# Reading a Binder Interface on PhoR, One Substitution at a Time

The target is the histidine kinase domain of the phosphate regulon sensor protein PhoR from Escherichia coli.

Target sequence: NVSHELRTPLTVLQGYLEMMNEQPLEGAVREKALHTMREQTQRMEGLVKQLLTLSKIEAAPTHLLNEKVDVPMMLRVVEREAQTLSQKKQTFTFEIDNGLKVSGNEDQLRSAISNLVYNAVNHTPEGTHITVRWQRVPHGAEFSVEDNGPGIAPEHIPRLTERFYRVDKARSRQTGGSGLGLAIVKHAVNHHESRLNIESTVGKGTRFSFVIPERL

Starting binder sequence: MEKIFDKMEKLIKEIKAEGFDKESVKKFEKYLKLLKENKNDKEKLIKLAKEAKKEFEKIADNTESNSSVFNYIERLIQLPSIIIFFPENQ

Predicted starting complex, target first:
Amino acid sequence: NVSHELRTPLTVLQGYLEMMNEQPLEGAVREKALHTMREQTQRMEGLVKQLLTLSKIEAAPTHLLNEKVDVPMMLRVVEREAQTLSQKKQTFTFEIDNGLKVSGNEDQLRSAISNLVYNAVNHTPEGTHITVRWQRVPHGAEFSVEDNGPGIAPEHIPRLTERFYRVDKARSRQTGGSGLGLAIVKHAVNHHESRLNIESTVGKGTRFSFVIPERL
Amino acid sequence: MEKIFDKMEKLIKEIKAEGFDKESVKKFEKYLKLLKENKNDKEKLIKLAKEAKKEFEKIADNTESNSSVFNYIERLIQLPSIIIFFPENQ
């Protein structure tokens, strides 16, 4: 199934190349074709990067969780990237406990946090408000992303973290989503002795959260 | 263009081999036939390719997204779009 996911952008690339061999293109039409082909290579590169991320998390030993991770600093970067990705389609609130750092793996936590925030941007309509929180809770630190978007039907909730699972196929086709983002989150969070919590109500919104436990 | 039709035919055969819905398979086969029959009629080819893309997307939207058949359908969707991109016969 990994090879199946790469075959769609490859099919587009091969089709363009075959047609261009039959009919050489020039000028603006040629540039349009090259732009489309570049988009497909970028989609393939993104998919490969996500698969490598999953492999690294699955192979990582748990004793590498002893680094002090500056989640507040990480979130300041994620905020700028999320606002750029949103292109002002969504509004944001970031509530960050600026002194709250945790023991863990920085790359894995960045992957989990980034994927959840970008998930909210990519899967909510224009006008949605997205709230990102990093806060102290009993026995640990909680990260959450909450939106007031359309919500997710209950039958999808248990399946959201399956590799390549897509609820809105038309939207995923538009955004280039592979269905690997939440699988990455699940594995990274599980590696940190936690689990991803998903709360959603159709018409009201969705909340994704996890707690990094306090290590003694 | 013939290589594009060959790719569509191969994908449709794979979808059929998966035991996919008979009416949907007939629709895929219908549009491939129509595209091949009208390959030299620029305006009709473009119209049929746009119809095919839309109908194939509807079928994909109702198909399990982590299945092999979904992946074949997603690839099939792309091929009419390539045909209508090359407008030298427009």

Everything said here about structure and binding comes from a structure prediction model; none of it has been measured in a laboratory.

## Helix 4 opposite Arg7

The first round tries R75Q. In the starting design, the binder's Arg75 sits on helix 4, lies against the target's Arg7, Thr8 and Thr11, and hydrogen-bonds to Thr11. It also places one positive charge close to another, that of Arg7. With R75Q installed, the binder is predicted to be superior, and the variant becomes the incumbent. Gln75 keeps all three neighbors and the hydrogen bond, while a salt bridge from the binder's Lys7 to the target's Glu18 disappears. Relief of the charge repulsion is the likely reason for the gain.

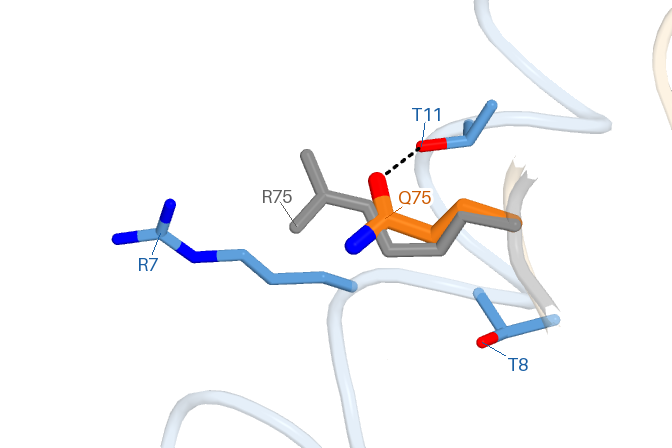
R75Q, with the old side chain in gray, the new one in orange and the target's Arg7, Thr8 and Thr11 in blue. In every panel, a dashed line is a polar contact in that particular model; only those that persist from model to model count as bonds in the text.

## The loop before helix 4 and the end of the chain

Next comes E64D. The binder's Glu64, in the loop leading into helix 4, forms a salt bridge with the target's Arg159. The E64D variant's predicted affinity for the target decreases, so the incumbent stays. Asp64 still makes the salt bridge, but neighboring Ser65 loses its contacts with the target's Arg166. Asp is one carbon shorter than Glu, and that may disturb how the loop settles.

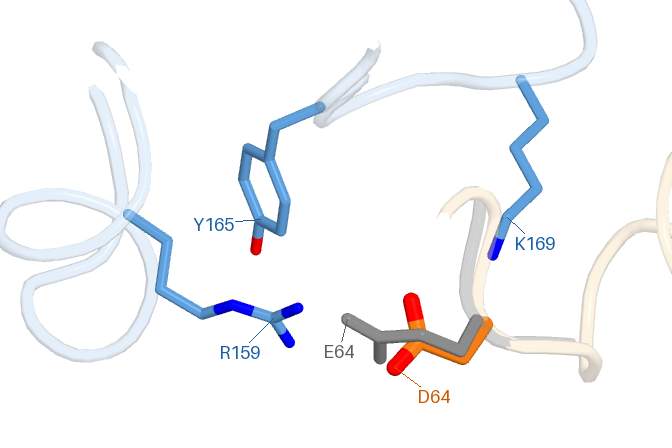
E64D beside the target's Arg159, Tyr165 and Lys169.

The following round pairs E64D with Q90S. Gln90, the binder's last residue, hydrogen-bonds to the target's Gln23. For E64D + Q90S, predicted binding is much lower, and the incumbent stays. The Ser65 contacts vanish as before, and Ser90 holds no lasting contact with the target. Since E64D alone costs less, Q90S probably adds to the damage, plausibly because the shorter side chain gives up the bond to Gln23.

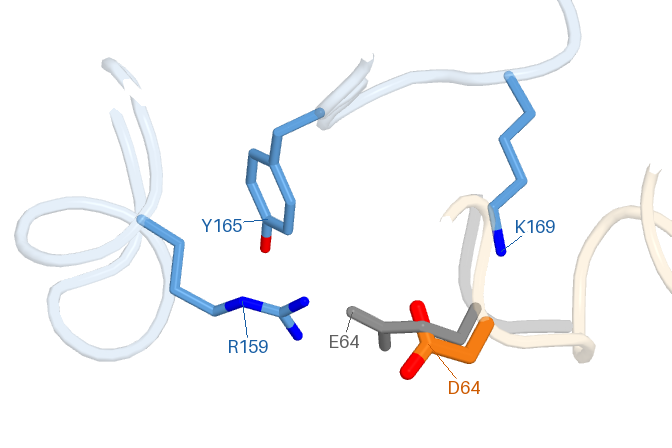
E64D, from the paired variant, beside the target's Arg159, Tyr165 and Lys169.

## The loop and helix 4 together

This round combines N66D + I82M + F86L. The binder's Asn66, in the loop, hydrogen-bonds to the target's Glu162 and touches Phe164. On helix 4, Ile82 rests on Val12, Gly15 and Tyr16, while Phe86 covers Met19, Met20, Gln23 and Leu25. N66D + I82M + F86L in the binder is predicted to weaken binding to the target severely, and the incumbent stays. The model cannot place the variant reliably, so no new contacts can be read. Asp66 would bring a negative charge toward Glu162, and Leu86 lacks an aromatic ring, but the three effects cannot be separated.

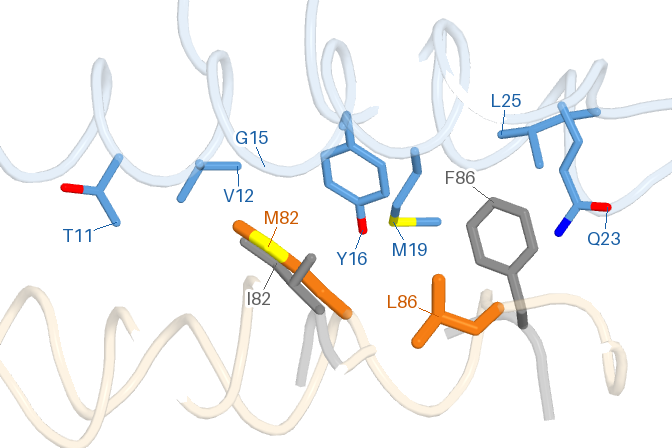
I82M and F86L near the target's Thr11, Val12, Gly15, Tyr16, Met19, Gln23 and Leu25.

Q78E is tested alone. The binder's Gln78, on helix 4, lies against the target's Val12. Per the model, Q78E probably lowers affinity for the target, and the incumbent stays. Glu78 still touches Val12, but Phe86 loses Met20 and Gln23, and the binder's Asn89 loses Val29. Why a change at position 78 should loosen contacts farther along the helix is not clear from the contacts.

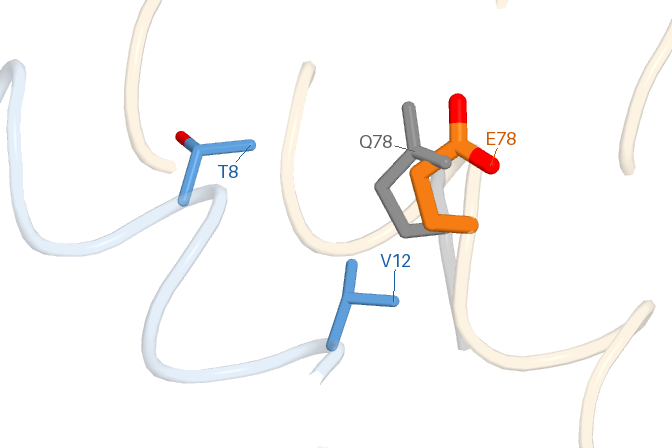
Q78E beside the target's Thr8 and Val12.

N66I is also tested alone, replacing the loop Asn that bonds to Glu162 and touches Phe164. With N66I, the binder is predicted to bind the target far less tightly, and the incumbent stays. The variant has no dependable predicted placement. Ile cannot replace the side-chain hydrogen bond, but without a trustworthy pose the cause stays open.

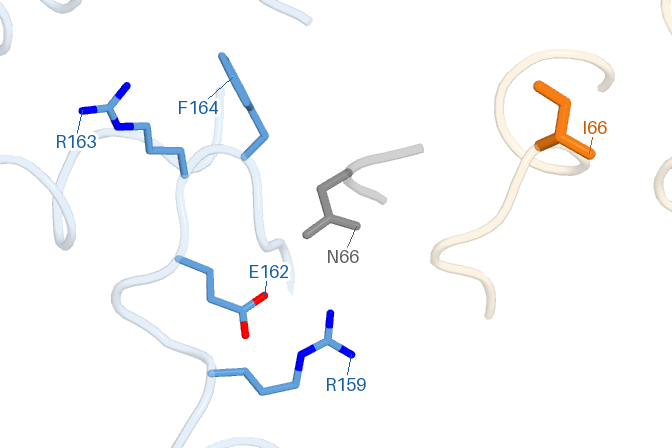
N66I, laid onto the earlier design's pose, near the target's Arg159, Glu162, Arg163 and Phe164.

E74I + L79V moves along helix 4. The binder's Glu74 forms a salt bridge with the target's Arg173, and Leu79 sits against Thr11. With E74I + L79V installed, the binder is predicted to be a far inferior one, and the incumbent stays. Again the modelled position is too uncertain to read. Ile74 has no charge to offer Arg173, which probably hurts, though the share owed to L79V is unknown.

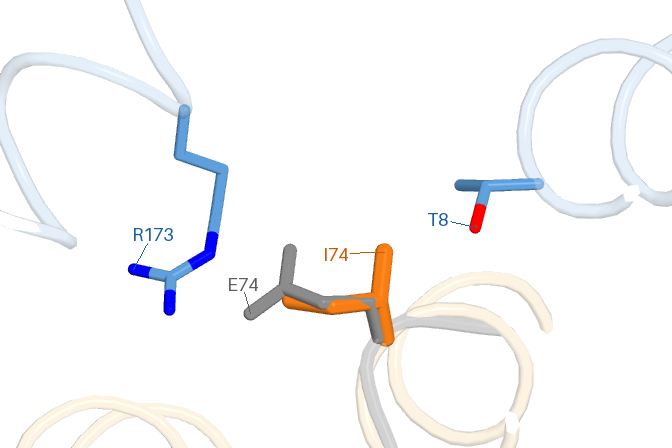
E74I, laid onto the earlier design's pose, near the target's Thr8 and Arg173.

S65W + Q78N returns to the loop. The binder's Ser65 hydrogen-bonds to the backbone of the target's Phe164 and Arg166 and also touches Lys169; Gln78 lies against Val12. The predicted affinity of the S65W + Q78N variant drops sharply, and the incumbent stays. No reliable arrangement emerges for either new residue. Trp is far bulkier than Ser, so crowding in the loop is a reasonable suspicion, but the pair hides each residue's part.

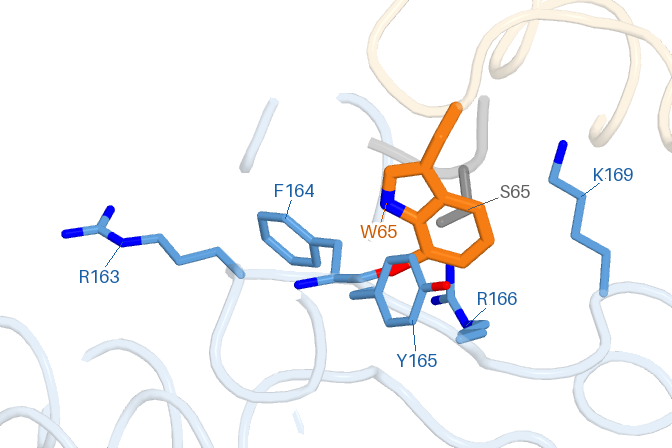
S65W near the target's Arg163, Phe164, Tyr165, Arg166 and Lys169.

## The face of helix 4

N71S concerns the binder's Asn71, on helix 4, which lies against the target's His4. For N71S, predicted binding is steady, and the incumbent stays. Ser71 keeps touching His4 and adds a hydrogen bond to its backbone, while Ser65 loses a backbone hydrogen bond to Arg166. Both side chains are small and polar, which may be why the exchange changes so little.

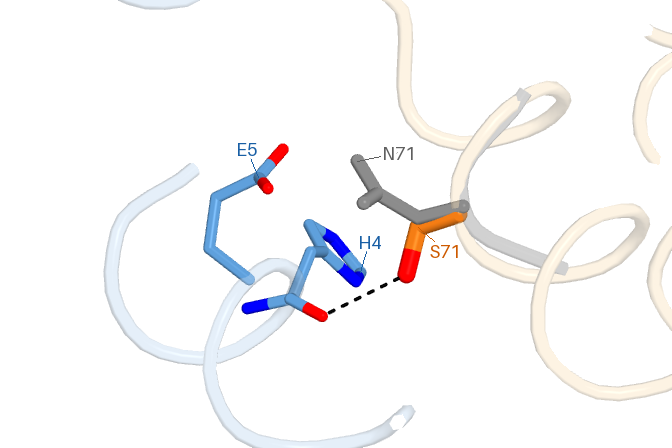
N71S beside the target's His4 and Glu5.

Q75M revisits the first position. The incumbent's Gln75 touches the target's Arg7, Thr8 and Thr11 and hydrogen-bonds to Thr11. Q75M in the binder is predicted to weaken binding to the target strongly, and the incumbent stays. Met75 keeps the three neighbors but loses the hydrogen bond, even as the binder's Glu14 gains a salt bridge with Arg7. A nonpolar side chain cannot make that bond, which is the likely cost.

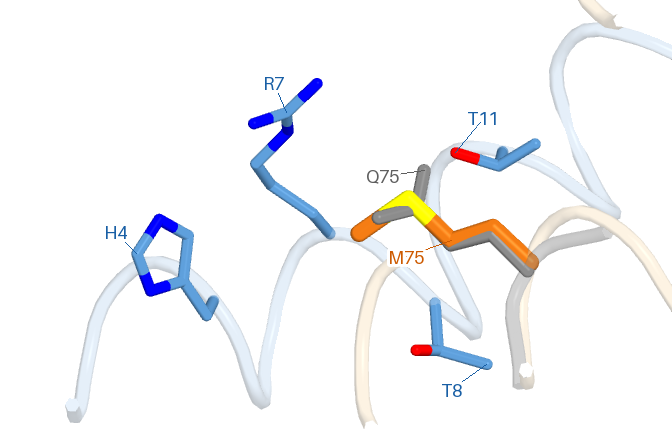
Q75M beside the target's His4, Arg7, Thr8 and Thr11.

F70Y + P87T comes next. The binder's Phe70, at the start of helix 4, rests on the target's Lys169; Pro87, near the helix's far end, has no lasting contact. Per the model, F70Y + P87T probably boosts affinity for the target, and the pair is carried forward as the new incumbent. Tyr70 now touches Arg166 as well as Lys169, and Phe86 gains Tyr16 and a backbone hydrogen bond to Gln23. Tyr keeps the aromatic ring and adds a polar group, which may suit this basic patch, but P87T could also contribute.

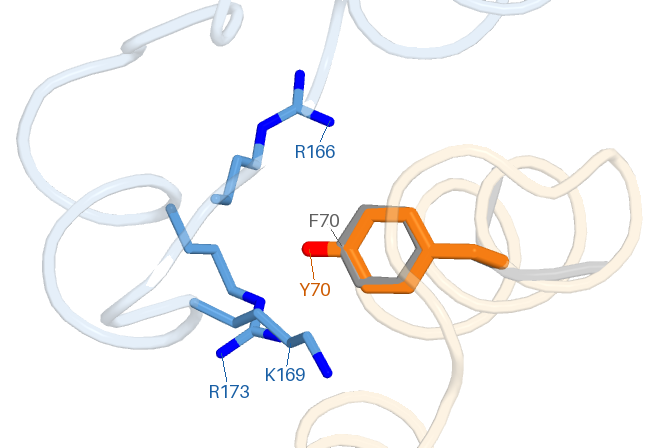
F70Y beside the target's Arg166, Lys169 and Arg173.

E64N + F85Y touches both ends of the interface. Glu64 holds its salt bridge with Arg159, and the binder's Phe85 nestles among the target's Tyr16, Leu25, Val29, Lys32 and Ala33. With E64N + F85Y, the binder is predicted to bind the target less tightly, and the incumbent stays. Asn64 loses the salt bridge and only grazes Lys169. Tyr85 gains a hydrogen bond to the backbone of Val29 but leaves Leu25 and Ala33. Losing the charge at 64 is a likely cost; the effect of F85Y cannot be singled out.

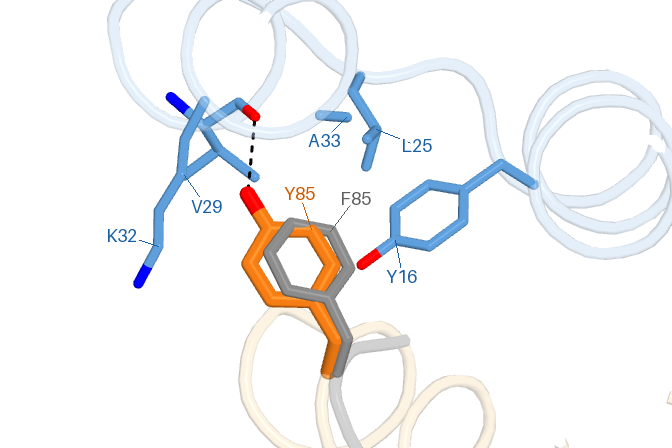
F85Y among the target's Tyr16, Leu25, Val29, Lys32 and Ala33.

## The loop and helix 4 revisited

N66I + Q78E + P80S brings back two earlier substitutions. Asn66 still bonds to Glu162 and touches Phe164, Gln78 lies against Val12, and Pro80 has no lasting contact. With N66I + Q78E + P80S installed, the binder is predicted to be superior, and all three changes are carried into the new incumbent. Ile66 touches Phe164 and Tyr165, and its backbone hydrogen-bonds to the target's Asn1; the binder's Ser68 gains a hydrogen bond to His4. Nonpolar contact with the two aromatic residues may help. N66I and Q78E each fared worse alone on an earlier incumbent, so the gain depends on the combination, the changed background or both.

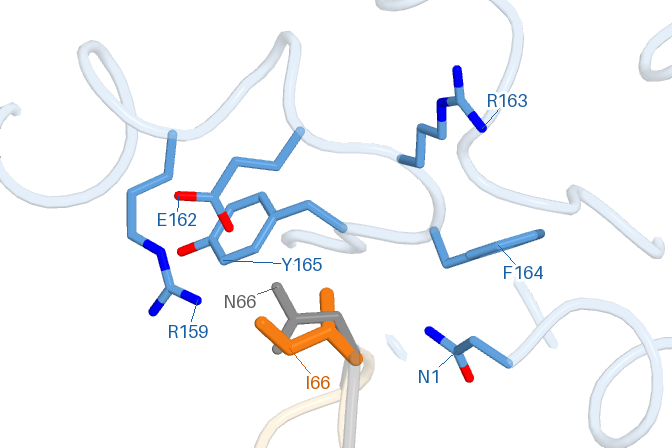
N66I near the target's Asn1, Arg159, Glu162, Arg163, Phe164 and Tyr165.

L79Y + F86W puts larger aromatic residues on helix 4. Leu79 touches Thr11, and Phe86 covers Tyr16, Met19, Met20, Gln23 and Leu25. The L79Y + F86W variant's predicted affinity falls steeply, and the incumbent stays. Tyr79 keeps Thr11, but Trp86 retains only Met19, and the binder's Met1, Ile4 and Ile82 each lose a contact. Trp may be too large for the place Phe fills, though L79Y may share the blame.

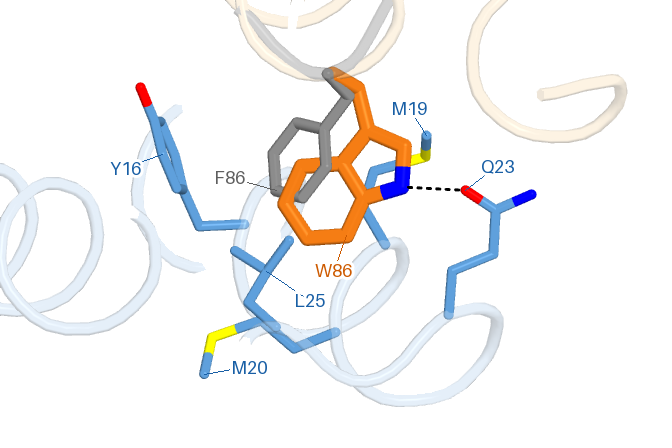
F86W among the target's Tyr16, Met19, Met20, Gln23 and Leu25.

## Helix 3, helix 1 and their partners on helix 4

D61Y + S68L reaches helix 3. The binder's Asp61 forms a salt bridge with the target's Arg173 and a backbone hydrogen bond to Lys169; Ser68, on helix 4, hydrogen-bonds to His4. For D61Y + S68L, predicted binding is far lower, and the incumbent stays. Tyr61 scarcely meets Lys169, Leu68 makes no lasting contact, and Ser65 loses its hold on Phe164 and Arg166. Both substitutions discard polar or charged partners, a likely cost that the pair does not divide.

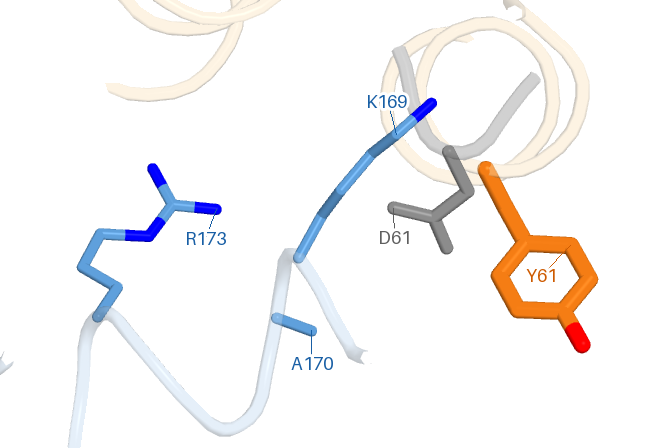
D61Y beside the target's Lys169, Ala170 and Arg173.

K3Y + E74D + F86I spans two helices. The binder's Lys3, on helix 1, forms a salt bridge with the target's Glu18; Glu74 pairs with Arg173, and Phe86 covers its five neighbors. K3Y + E74D + F86I in the binder is predicted to weaken binding to the target greatly, and the incumbent stays. Tyr3 hydrogen-bonds to Gln14 but gives up the salt bridge, Asp74 only skims Arg173, and Ile86 keeps just Met19 and Leu25. Lost charge pairing and lost aromatic cover both fit the result, without a way to rank them.

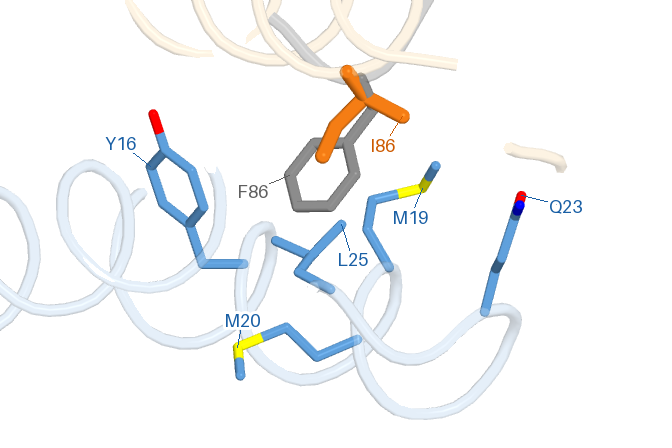
F86I among the target's Tyr16, Met19, Met20, Gln23 and Leu25.

The overall best is therefore the incumbent carrying R75Q, F70Y, P87T, N66I, Q78E and P80S, predicted to bind far better than the starting design.

Final binder sequence: MEKIFDKMEKLIKEIKAEGFDKESVKKFEKYLKLLKENKNDKEKLIKLAKEAKKEFEKIADNTESISSVYNYIEQLIELSSIIIFFTENQ

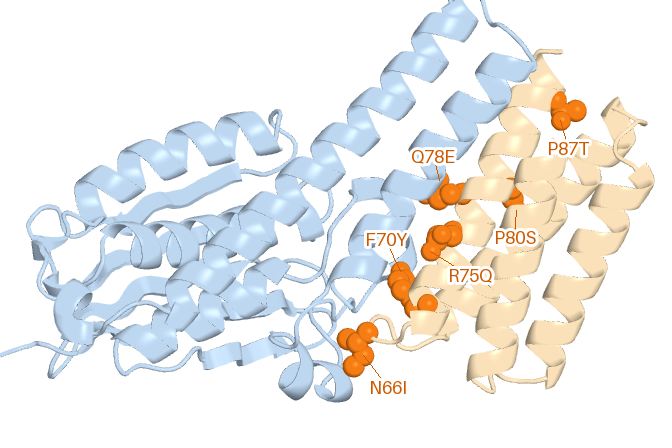
The whole final complex, target in pale blue and binder in pale orange, with the side chains that differ from the start shown as orange spheres.

## What this target wants from a binder

The predictions favor a helix 4 whose far end offers nonpolar side chains to the target. Phe86 covers Tyr16, Met19, Met20, Gln23 and Leu25, and Leu, Trp and Ile there all appear in much weaker variants, though never alone. Ile82 and Phe85 serve the same surface, with equally shared evidence.

Near Arg7, position 75 wants a neutral polar residue: Gln outranks both Arg and Met. Position 71 accepts Asn or Ser.

The target's basic residues call for acids. Glu64 faces Arg159, and even Asp is predicted to be worse there. Asp61 and Glu74 face Arg173, and replacing either coincides with large losses, always alongside other changes. On helix 1, Lys3 answers the acidic Glu18.

In the loop, small Ser65 looks worth keeping. Ile66 and Glu78 are favored only in the final setting, so they should be judged with their companions. Tyr70 looks favorable, though it was tested only with P87T. What to avoid, on these predictions, is placing positive charge beside Arg7, removing acids that face arginines, or trading away Phe86.